User: How does an antibody grip a helical surface where greasy side chains sit among charged ones? The target is a beta-lactamase from an unclassified Campylobacter, possibly just one domain.

Target: MRILLACVFMFIQIFADQSDITQEMSALEQGCKNSVAKDCYRLGIIFEMQKNQAKAAEYYNLGCELGNMSACHDFAIISLEIPDANKSKIGD

Starting Fv: VH: EVQLLESGPELVRLGASVKVSCKASGYTFTDFEMYWVKQSHGKSLEWIGYIYPERGDTSYNQKFKGKATLTVDKSSSTAFMHLNSLTSEDSAVYYCARGLFYGRIATEDMYWGQGTSVTVSS VL: DIVMTQAAPSVPVTPGESVSISCRSSKSLEDLFGNQELYWFLQRPGQSPQLLIYRASNRASGVPDRFSGSGSGTAFTLRISKVEAEDVGVYYCMQMEEMPLTFGGGTKLDVK

The predicted pose of the binder on its target:
Amino acid sequence: MRILLACVFMFIQIFADQSDITQEMSALEQGCKNSVAKDCYRLGIIFEMQKNQAKAAEYYNLGCELGNMSACHDFAIISLEIPDANKSKIGD
Amino acid sequence: EVQLLESGPELVRLGASVKVSCKASGYTFTDFEMYWVKQSHGKSLEWIGYIYPERGDTSYNQKFKGKATLTVDKSSSTAFMHLNSLTSEDSAVYYCARGLFYGRIATEDMYWGQGTSVTVSS
Amino acid sequence: DIVMTQAAPSVPVTPGESVSISCRSSKSLEDLFGNQELYWFLQRPGQSPQLLIYRASNRASGVPDRFSGSGSGTAFTLRISKVEAEDVGVYYCMQMEEMPLTFGGGTKLDVK
């Protein structure tokens, strides 16, 4: 009984964490599409934390183009980490 | 010691072009953005834009798009600013400055060139 | 563009006095990490600008302890305690939160 309750609790906690991240990313995508530069930058940070450097660079570039200076700084650095063959995937 | 040495004063004709150089030493040139700043006589500072030397990526103040072009020569650790179609409004002192950021990390200083006086004469 | 306002164009001061210089922005300068992207520069007569304070409250390398910065959001202050003759010049604030980077109009410190 106690072991079963602990497993259910852990399962619920994992789903809640995943749901929070997904909901945040969806809201940030909408904000970024609506030209909120900070939302593009925060998406870039989330993709970089997920080790998706191509998507991180894409959103850093979008945030930079929209005027967020932190996004410009991070775009410059992350662009050094992307293989030359993949640089065409960075948002123009 | 970090140093930025700009080219000397320029006296240029109305409608001409000028290229200001900024030679960097004392740090890894490709690690930091190079900023360009305009100061008209007796006035505040205006940001022109920056260039990131490793890739040549640029970002411009919209006011200076079409007026200024920023480039670098990595082999000589030198940044350049080209001003075209000069008018009397372009007469100013122009500074290069090494930015203080490496990614999200702010360093403790920002280094400025000595300034280049550009005078546009009719 | 974020407008940076330094309401006082000049401040006369006697050596040994303390002075505060104000800077306001038309928009919050707080970034996603809570840093205040506000910078203070001194331009002495005939010289290039020199960084004094980065991110509102941090002294740049080699800047004396008599210089301190404070503030957050849209209101910032540079304080100079025990002003010295070498502190003469124009003090500029600058924001780096949003492009284009913008400077205040400057505050001239007249030291006798």

Reply: It has to cover the nonpolar patches while giving nearby charges partners. Every structure and binding outcome here comes from computation, not measurement. Numbering is sequential along each chain; residues marked heavy or light are the antibody's, and the rest are the target's.

User: The first round puts phenylalanine in place of heavy Tyr52, lysine in place of heavy Arg55 and leucine in place of heavy Asp57. The old residues touch Ala76, Ser79 and, faintly, Phe75, respectively. Is the interaction likely to be reinforced?

Reply: Yes, likely reinforced, and this becomes the reference, our running best. The phenylalanine and lysine both reach Leu80, the lysine hydrogen-bonds to Ser79's backbone, and the leucine covers Phe75, Ala76 and Ile90. Better nonpolar coverage may explain it, though no single swap can take credit.

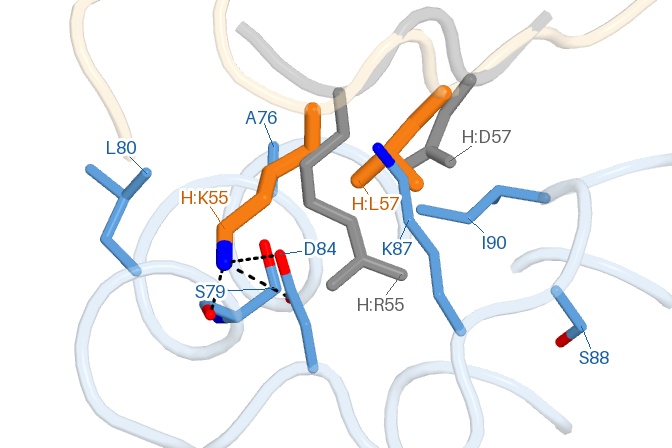
Lysine replaces heavy Arg55 and leucine heavy Asp57 near Ala76, Ser79, Leu80 and Ile90, with old side chains gray, new ones orange and target residues blue. Dashes in these pictures mark polar contacts in a single prediction; the description keeps to bonds found in a majority of the models.

User: Suppose we introduce glycine in place of heavy Tyr50, isoleucine in place of heavy Leu57 and tyrosine in place of heavy Thr58. Heavy Tyr50 lies against Met69 and Cys72, the leucine covers its three partners, and the threonine grazes Ile90 and Gly91. What happens?

Reply: Binding would probably weaken, so the reference stays. Heavy positions 50 and 58 make no lasting contact, the isoleucine keeps only Phe75, and light Met99 loses Cys72. Thinner packing is the likely cost.

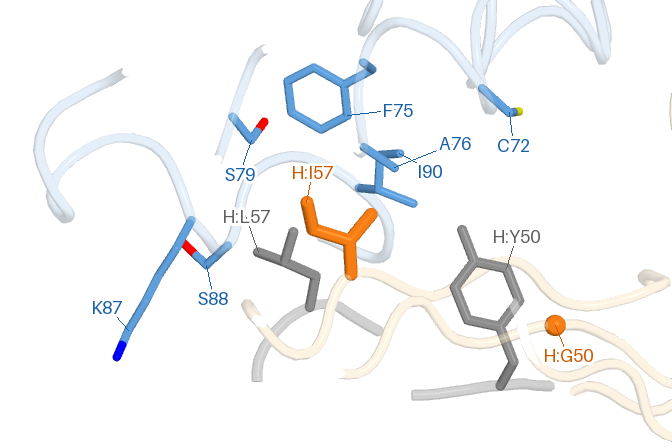
Isoleucine replaces heavy Leu57 and glycine heavy Tyr50, with Cys72, Phe75, Ala76 and Ile90 drawn.

User: In what direction, if any, would aspartate in place of heavy Gly99, which has no stable target contact, move binding?

Reply: Upward, by prediction, and the swap is kept. The aspartate rests against His73 and hydrogen-bonds to it, while heavy Tyr35 gains contact with Met69. The carboxylate plausibly fills unused space with a good partner for the imidazole ring.

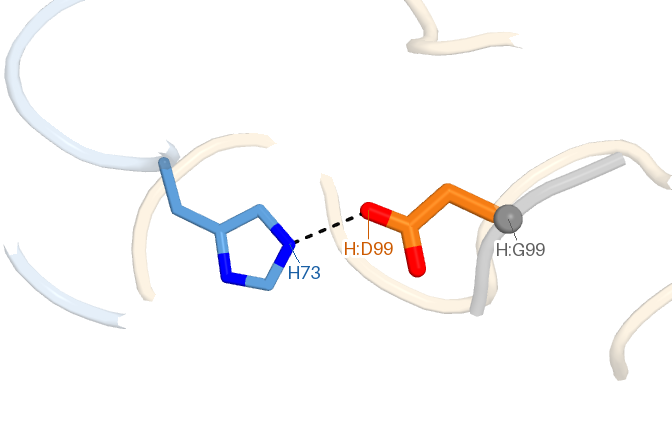
Aspartate replaces heavy Gly99 beside His73.

User: Is glycine in place of heavy Glu54, which leans on Leu80, likely to reinforce the interaction?

Reply: Yes, likely so, and the glycine joins the reference. It only brushes Leu80, so contacts don't explain the gain. Removing a charge beside a greasy residue, or freeing the loop's backbone, might help.

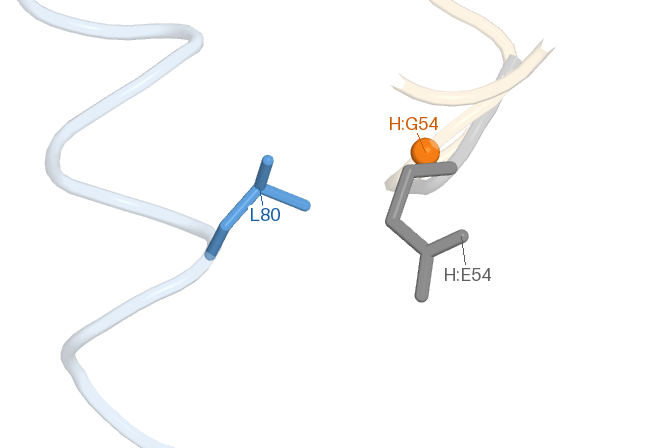
Glycine replaces heavy Glu54 near Leu80.

User: Suppose glutamine goes in place of light Glu97, which forms a salt bridge with Lys38 and a backbone hydrogen bond with Met69. What follows?

Reply: Binding would probably weaken sharply, and the swap is dropped. The modelled complex has no reliable arrangement from which to read contacts. Glutamine is similar in size but neutral, which points to the lost charge pairing.

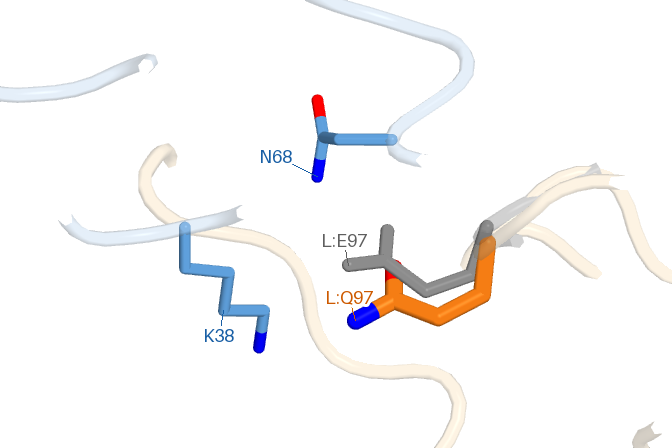
Glutamine replaces light Glu97 near Lys38 and Asn68, with the variant overlaid on the earlier pose.

User: Which way, if any, would tyrosine in place of heavy Phe101, a ring resting on His73, move binding?

Reply: It is predicted to stay put, as does the reference. Tyrosine makes the same contact, and its hydroxyl apparently adds little.

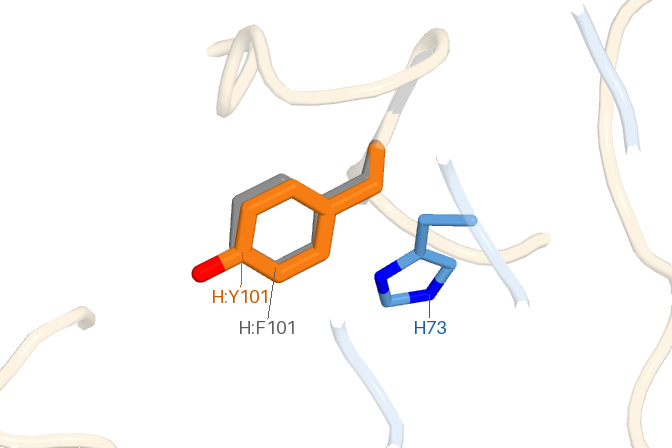
Tyrosine replaces heavy Phe101 beside His73, with the old binder overlaid on the new pose.

User: Is alanine in place of heavy Phe52, which covers Ala76 and Leu80, likely to reinforce the interaction?

Reply: No, likely undermined severely, so phenylalanine stays. Alanine scarcely reaches Ala76 and loses Leu80. Hydrogen bonds appear from heavy Tyr35 to His73 and from heavy Lys55 to Ser79's backbone, but seemingly cannot make up for the ring's nonpolar surface.

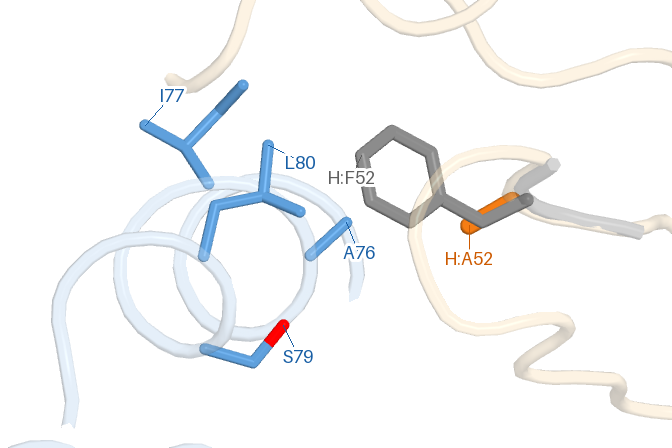
Alanine replaces heavy Phe52 near Ala76, Ile77, Ser79 and Leu80.

User: Suppose histidine comes in place of light Leu101, which sits against Met69. What happens to binding?

Reply: It would probably fall steeply, so we keep leucine. Histidine still touches Met69, but the antibody shifts, light Met96 loses Met69, and heavy Asp99 loses its packing against His73. A rigid, polar ring may fit poorly around the methionine.

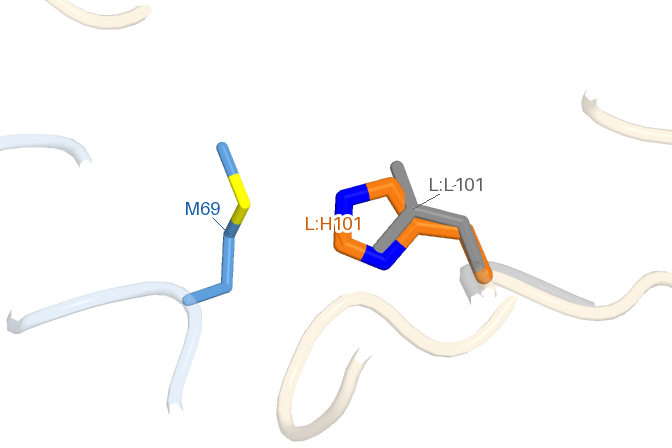
Histidine replaces light Leu101 beside Met69, with the old binder overlaid on the new pose.

User: Take phenylalanine in place of heavy Glu33, glutamate in place of heavy Gly54 and valine in place of light Met99. Heavy Glu33 skims Cys72, His73 and Ala76; the glycine skims Leu80; the methionine contacts Cys64, Gly67, Met69 and Cys72. Which way does binding go?

Reply: Neither way, by prediction, and the reference holds. The phenylalanine packs against Met69, Cys72, His73 and Ala76, and the glutamate against Leu80, while valine retains only Gly67. Heavy Lys55 gains Asn86, and heavy Lys65 pairs with Asp92. Gains and losses may cancel.

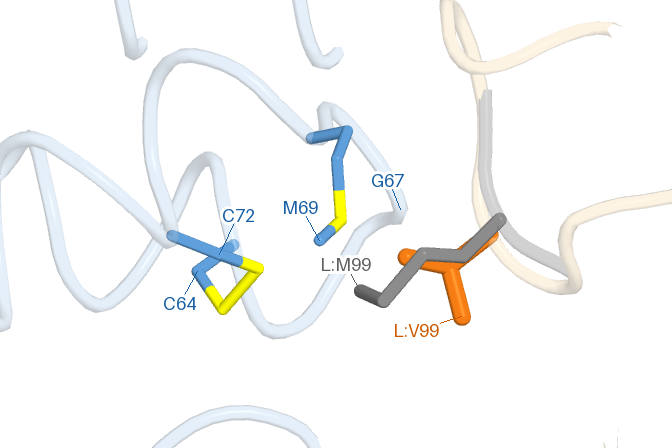
Valine replaces light Met99 near Cys64, Gly67, Met69 and Cys72.

User: Is tyrosine in place of heavy Lys55, now lying along Ser79 and Leu80, likely to reinforce the interaction?

Reply: No, likely undermined, so lysine remains. Tyrosine touches Phe75, Ser79 and Lys87 but gives up Leu80, which a flexible chain may cover more easily.

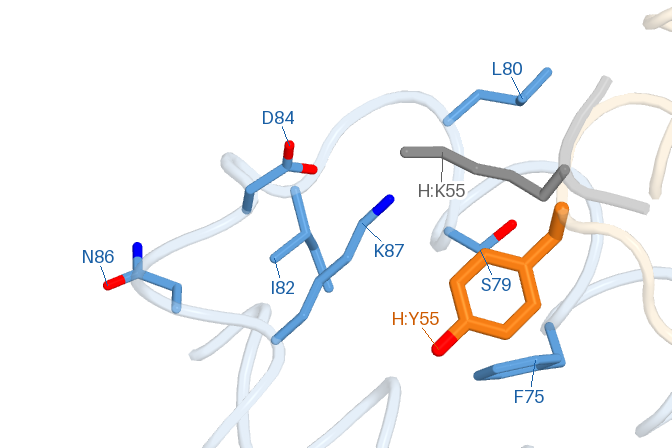
Tyrosine replaces heavy Lys55 near Phe75, Ser79, Leu80 and Lys87.

User: Suppose we use phenylalanine in place of heavy Tyr35, which touches Met69. What would binding do?

Reply: Probably change very little, leaving the reference as is. The ring still meets Met69, so the hydroxyl looks dispensable.

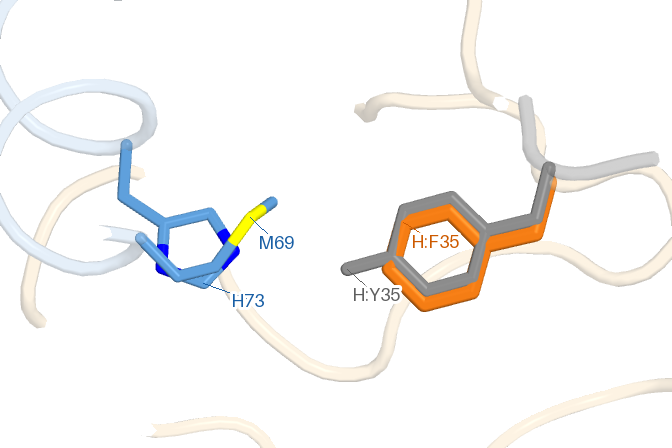
Phenylalanine replaces heavy Tyr35 near Met69 and His73.

User: In what direction would valine in place of light Glu98, in marginal contact with Gly67, move binding?

Reply: No direction is predicted, and the swap isn't adopted. Valine is equally distant, suggesting this side chain contributes little.

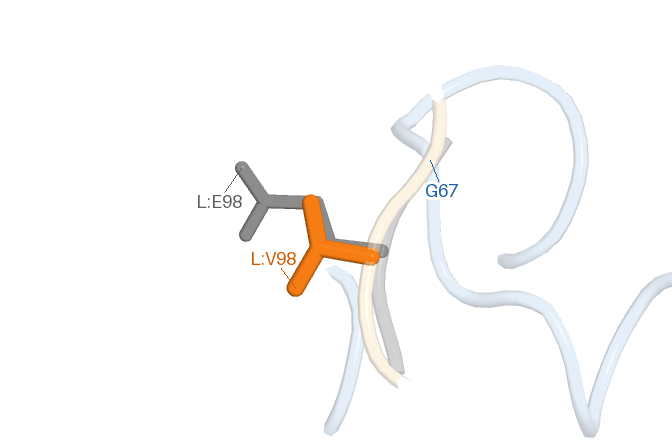
Valine replaces light Glu98 near Gly67.

User: Consider valine in place of heavy Tyr50, tryptophan in place of heavy Lys55 and valine in place of light Met99. The tyrosine and methionine share Met69 and Cys72, the methionine also meets Cys64 and Gly67, and the lysine meets Ser79 and Leu80. Is reinforcement likely?

Reply: No, the interaction is likely badly undermined, and all three are discarded. The model cannot place the antibody with confidence. Shrinking two neighbours of Met69 while adding bulk near Ser79 could be responsible, but the effects can't be separated.

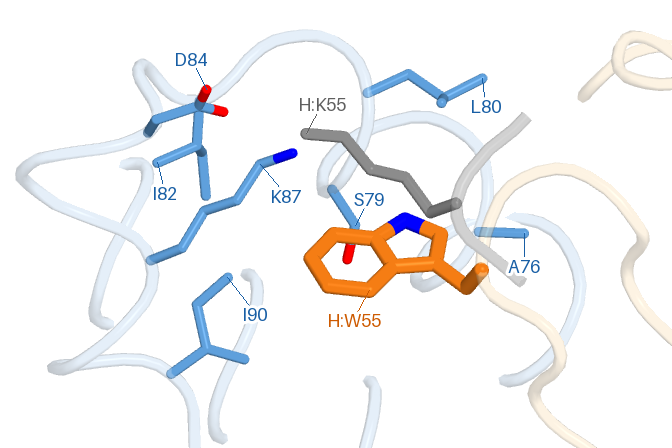
Tryptophan replaces heavy Lys55, with Ala76, Ser79, Leu80 and Lys87 drawn.

User: Suppose the only swap is asparagine in place of light Met99, with its reach across Cys64, Gly67, Met69 and Cys72. What then?

Reply: Binding would probably weaken, so methionine stays. Asparagine keeps only Gly67, including the existing backbone hydrogen bond. Heavy Glu33 and heavy Tyr35 gain hydrogen bonds to His73, but packing is lost between heavy Tyr35 and Met69, and between heavy Asp99 and His73. A short, polar side chain seems ill suited to this sulfur-rich patch.

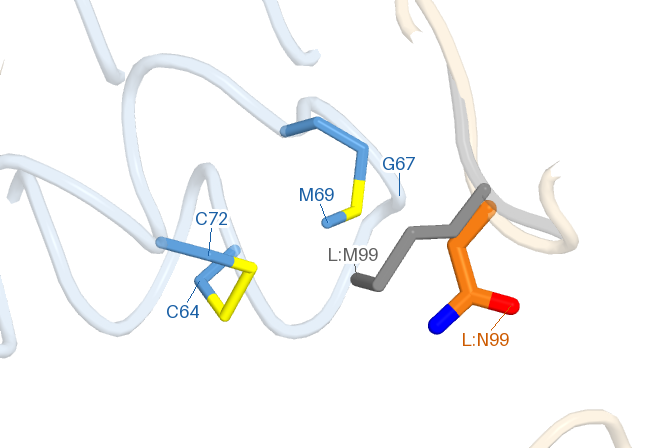
Asparagine replaces light Met99 near Cys64, Gly67, Met69 and Cys72.

User: Where would binding move with glycine in place of light Glu30, and valine in place of both light Met96 and light Leu101? The glutamate has a backbone hydrogen bond to Lys38, and the other two touch Met69.

Reply: Downward, by prediction, so none is kept. Those contacts survive, but heavy Tyr35 and heavy Tyr50 lose Met69, and heavy Asp99 no longer packs against His73. The shorter valines may loosen the pocket, though the glycine could contribute too.

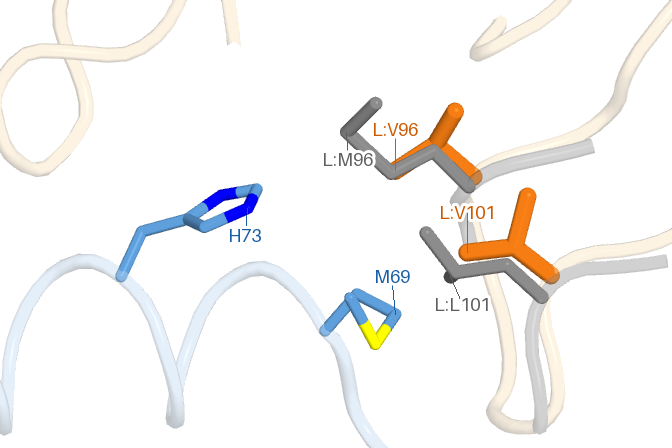
Valines replace light Met96 and light Leu101 near Met69 and His73.

User: Is serine in place of heavy Leu57, currently against Phe75, likely to reinforce the interaction?

Reply: No, likely undermined, and leucine is retained. Serine makes no persistent contact, presumably being too small and polar to cover the ring.

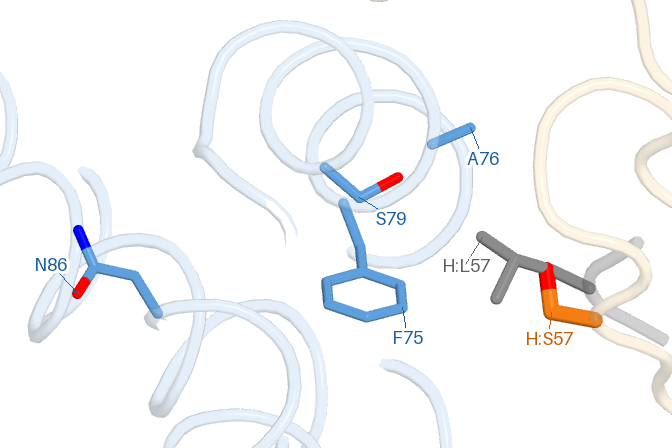
Serine replaces heavy Leu57 near Phe75, Ala76 and Ser79.

User: Suppose aspartate goes in place of light Glu97, the partner of Lys38 and of Met69's backbone. What happens?

Reply: Probably little change in binding, and the reference stands. Both the salt bridge and the backbone hydrogen bond persist. Set beside glutamine, this suggests charge matters more than length.

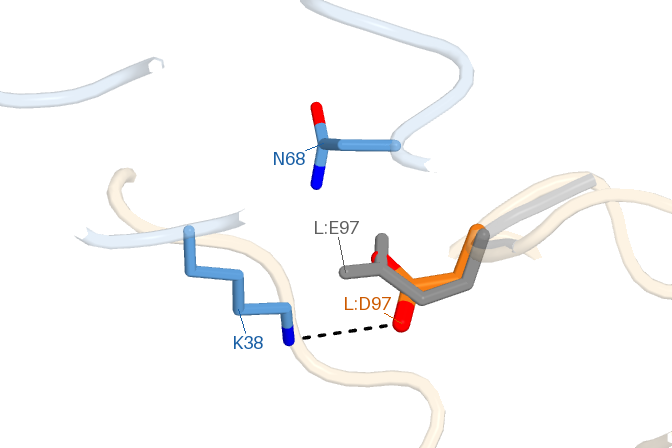
Aspartate replaces light Glu97 near Lys38 and Asn68.

User: Which design comes out best overall?

Reply: The reference from round four, carrying heavy Phe52, Gly54, Lys55, Leu57 and Asp99. It is predicted to bind far better than the start, with a confidently modelled interface.

Its sequence: VH: EVQLLESGPELVRLGASVKVSCKASGYTFTDFEMYWVKQSHGKSLEWIGYIFPGKGLTSYNQKFKGKATLTVDKSSSTAFMHLNSLTSEDSAVYYCARDLFYGRIATEDMYWGQGTSVTVSS VL: DIVMTQAAPSVPVTPGESVSISCRSSKSLEDLFGNQELYWFLQRPGQSPQLLIYRASNRASGVPDRFSGSGSGTAFTLRISKVEAEDVGVYYCMQMEEMPLTFGGGTKLDVK

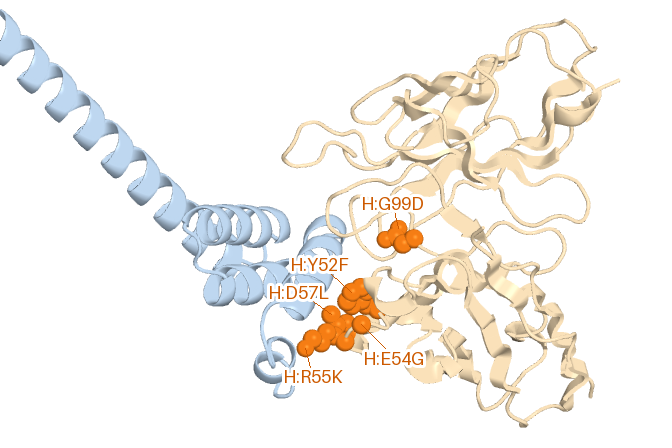
The final complex shows the target pale blue, the binder pale orange and side chains differing from the start as orange spheres.

User: So what does this target want from a binder?

Reply: The predictions favor a nonpolar enclosure for Met69, built from heavy Tyr35 and Tyr50 and light Met96, Met99 and Leu101. Along the helix, they favor a ring at heavy 52 for Ala76 and Leu80, leucine at heavy 57 for Phe75, glycine at heavy 54 and lysine over tyrosine at heavy 55. Lys38 calls for an acid at light 97, and His73 for aspartate at heavy 99, alongside either ring tried at heavy 101.

Other modelled contacts go untested: heavy Arg104 with Glu48, Tyr60 and Asp74, heavy Tyr102 with Ile77, and light Leu32 and Phe33 around Tyr41.

The predictions argue against neutralizing light 97, trimming heavy 52 or 57 to a small side chain, and putting polar residues at light 99 or 101.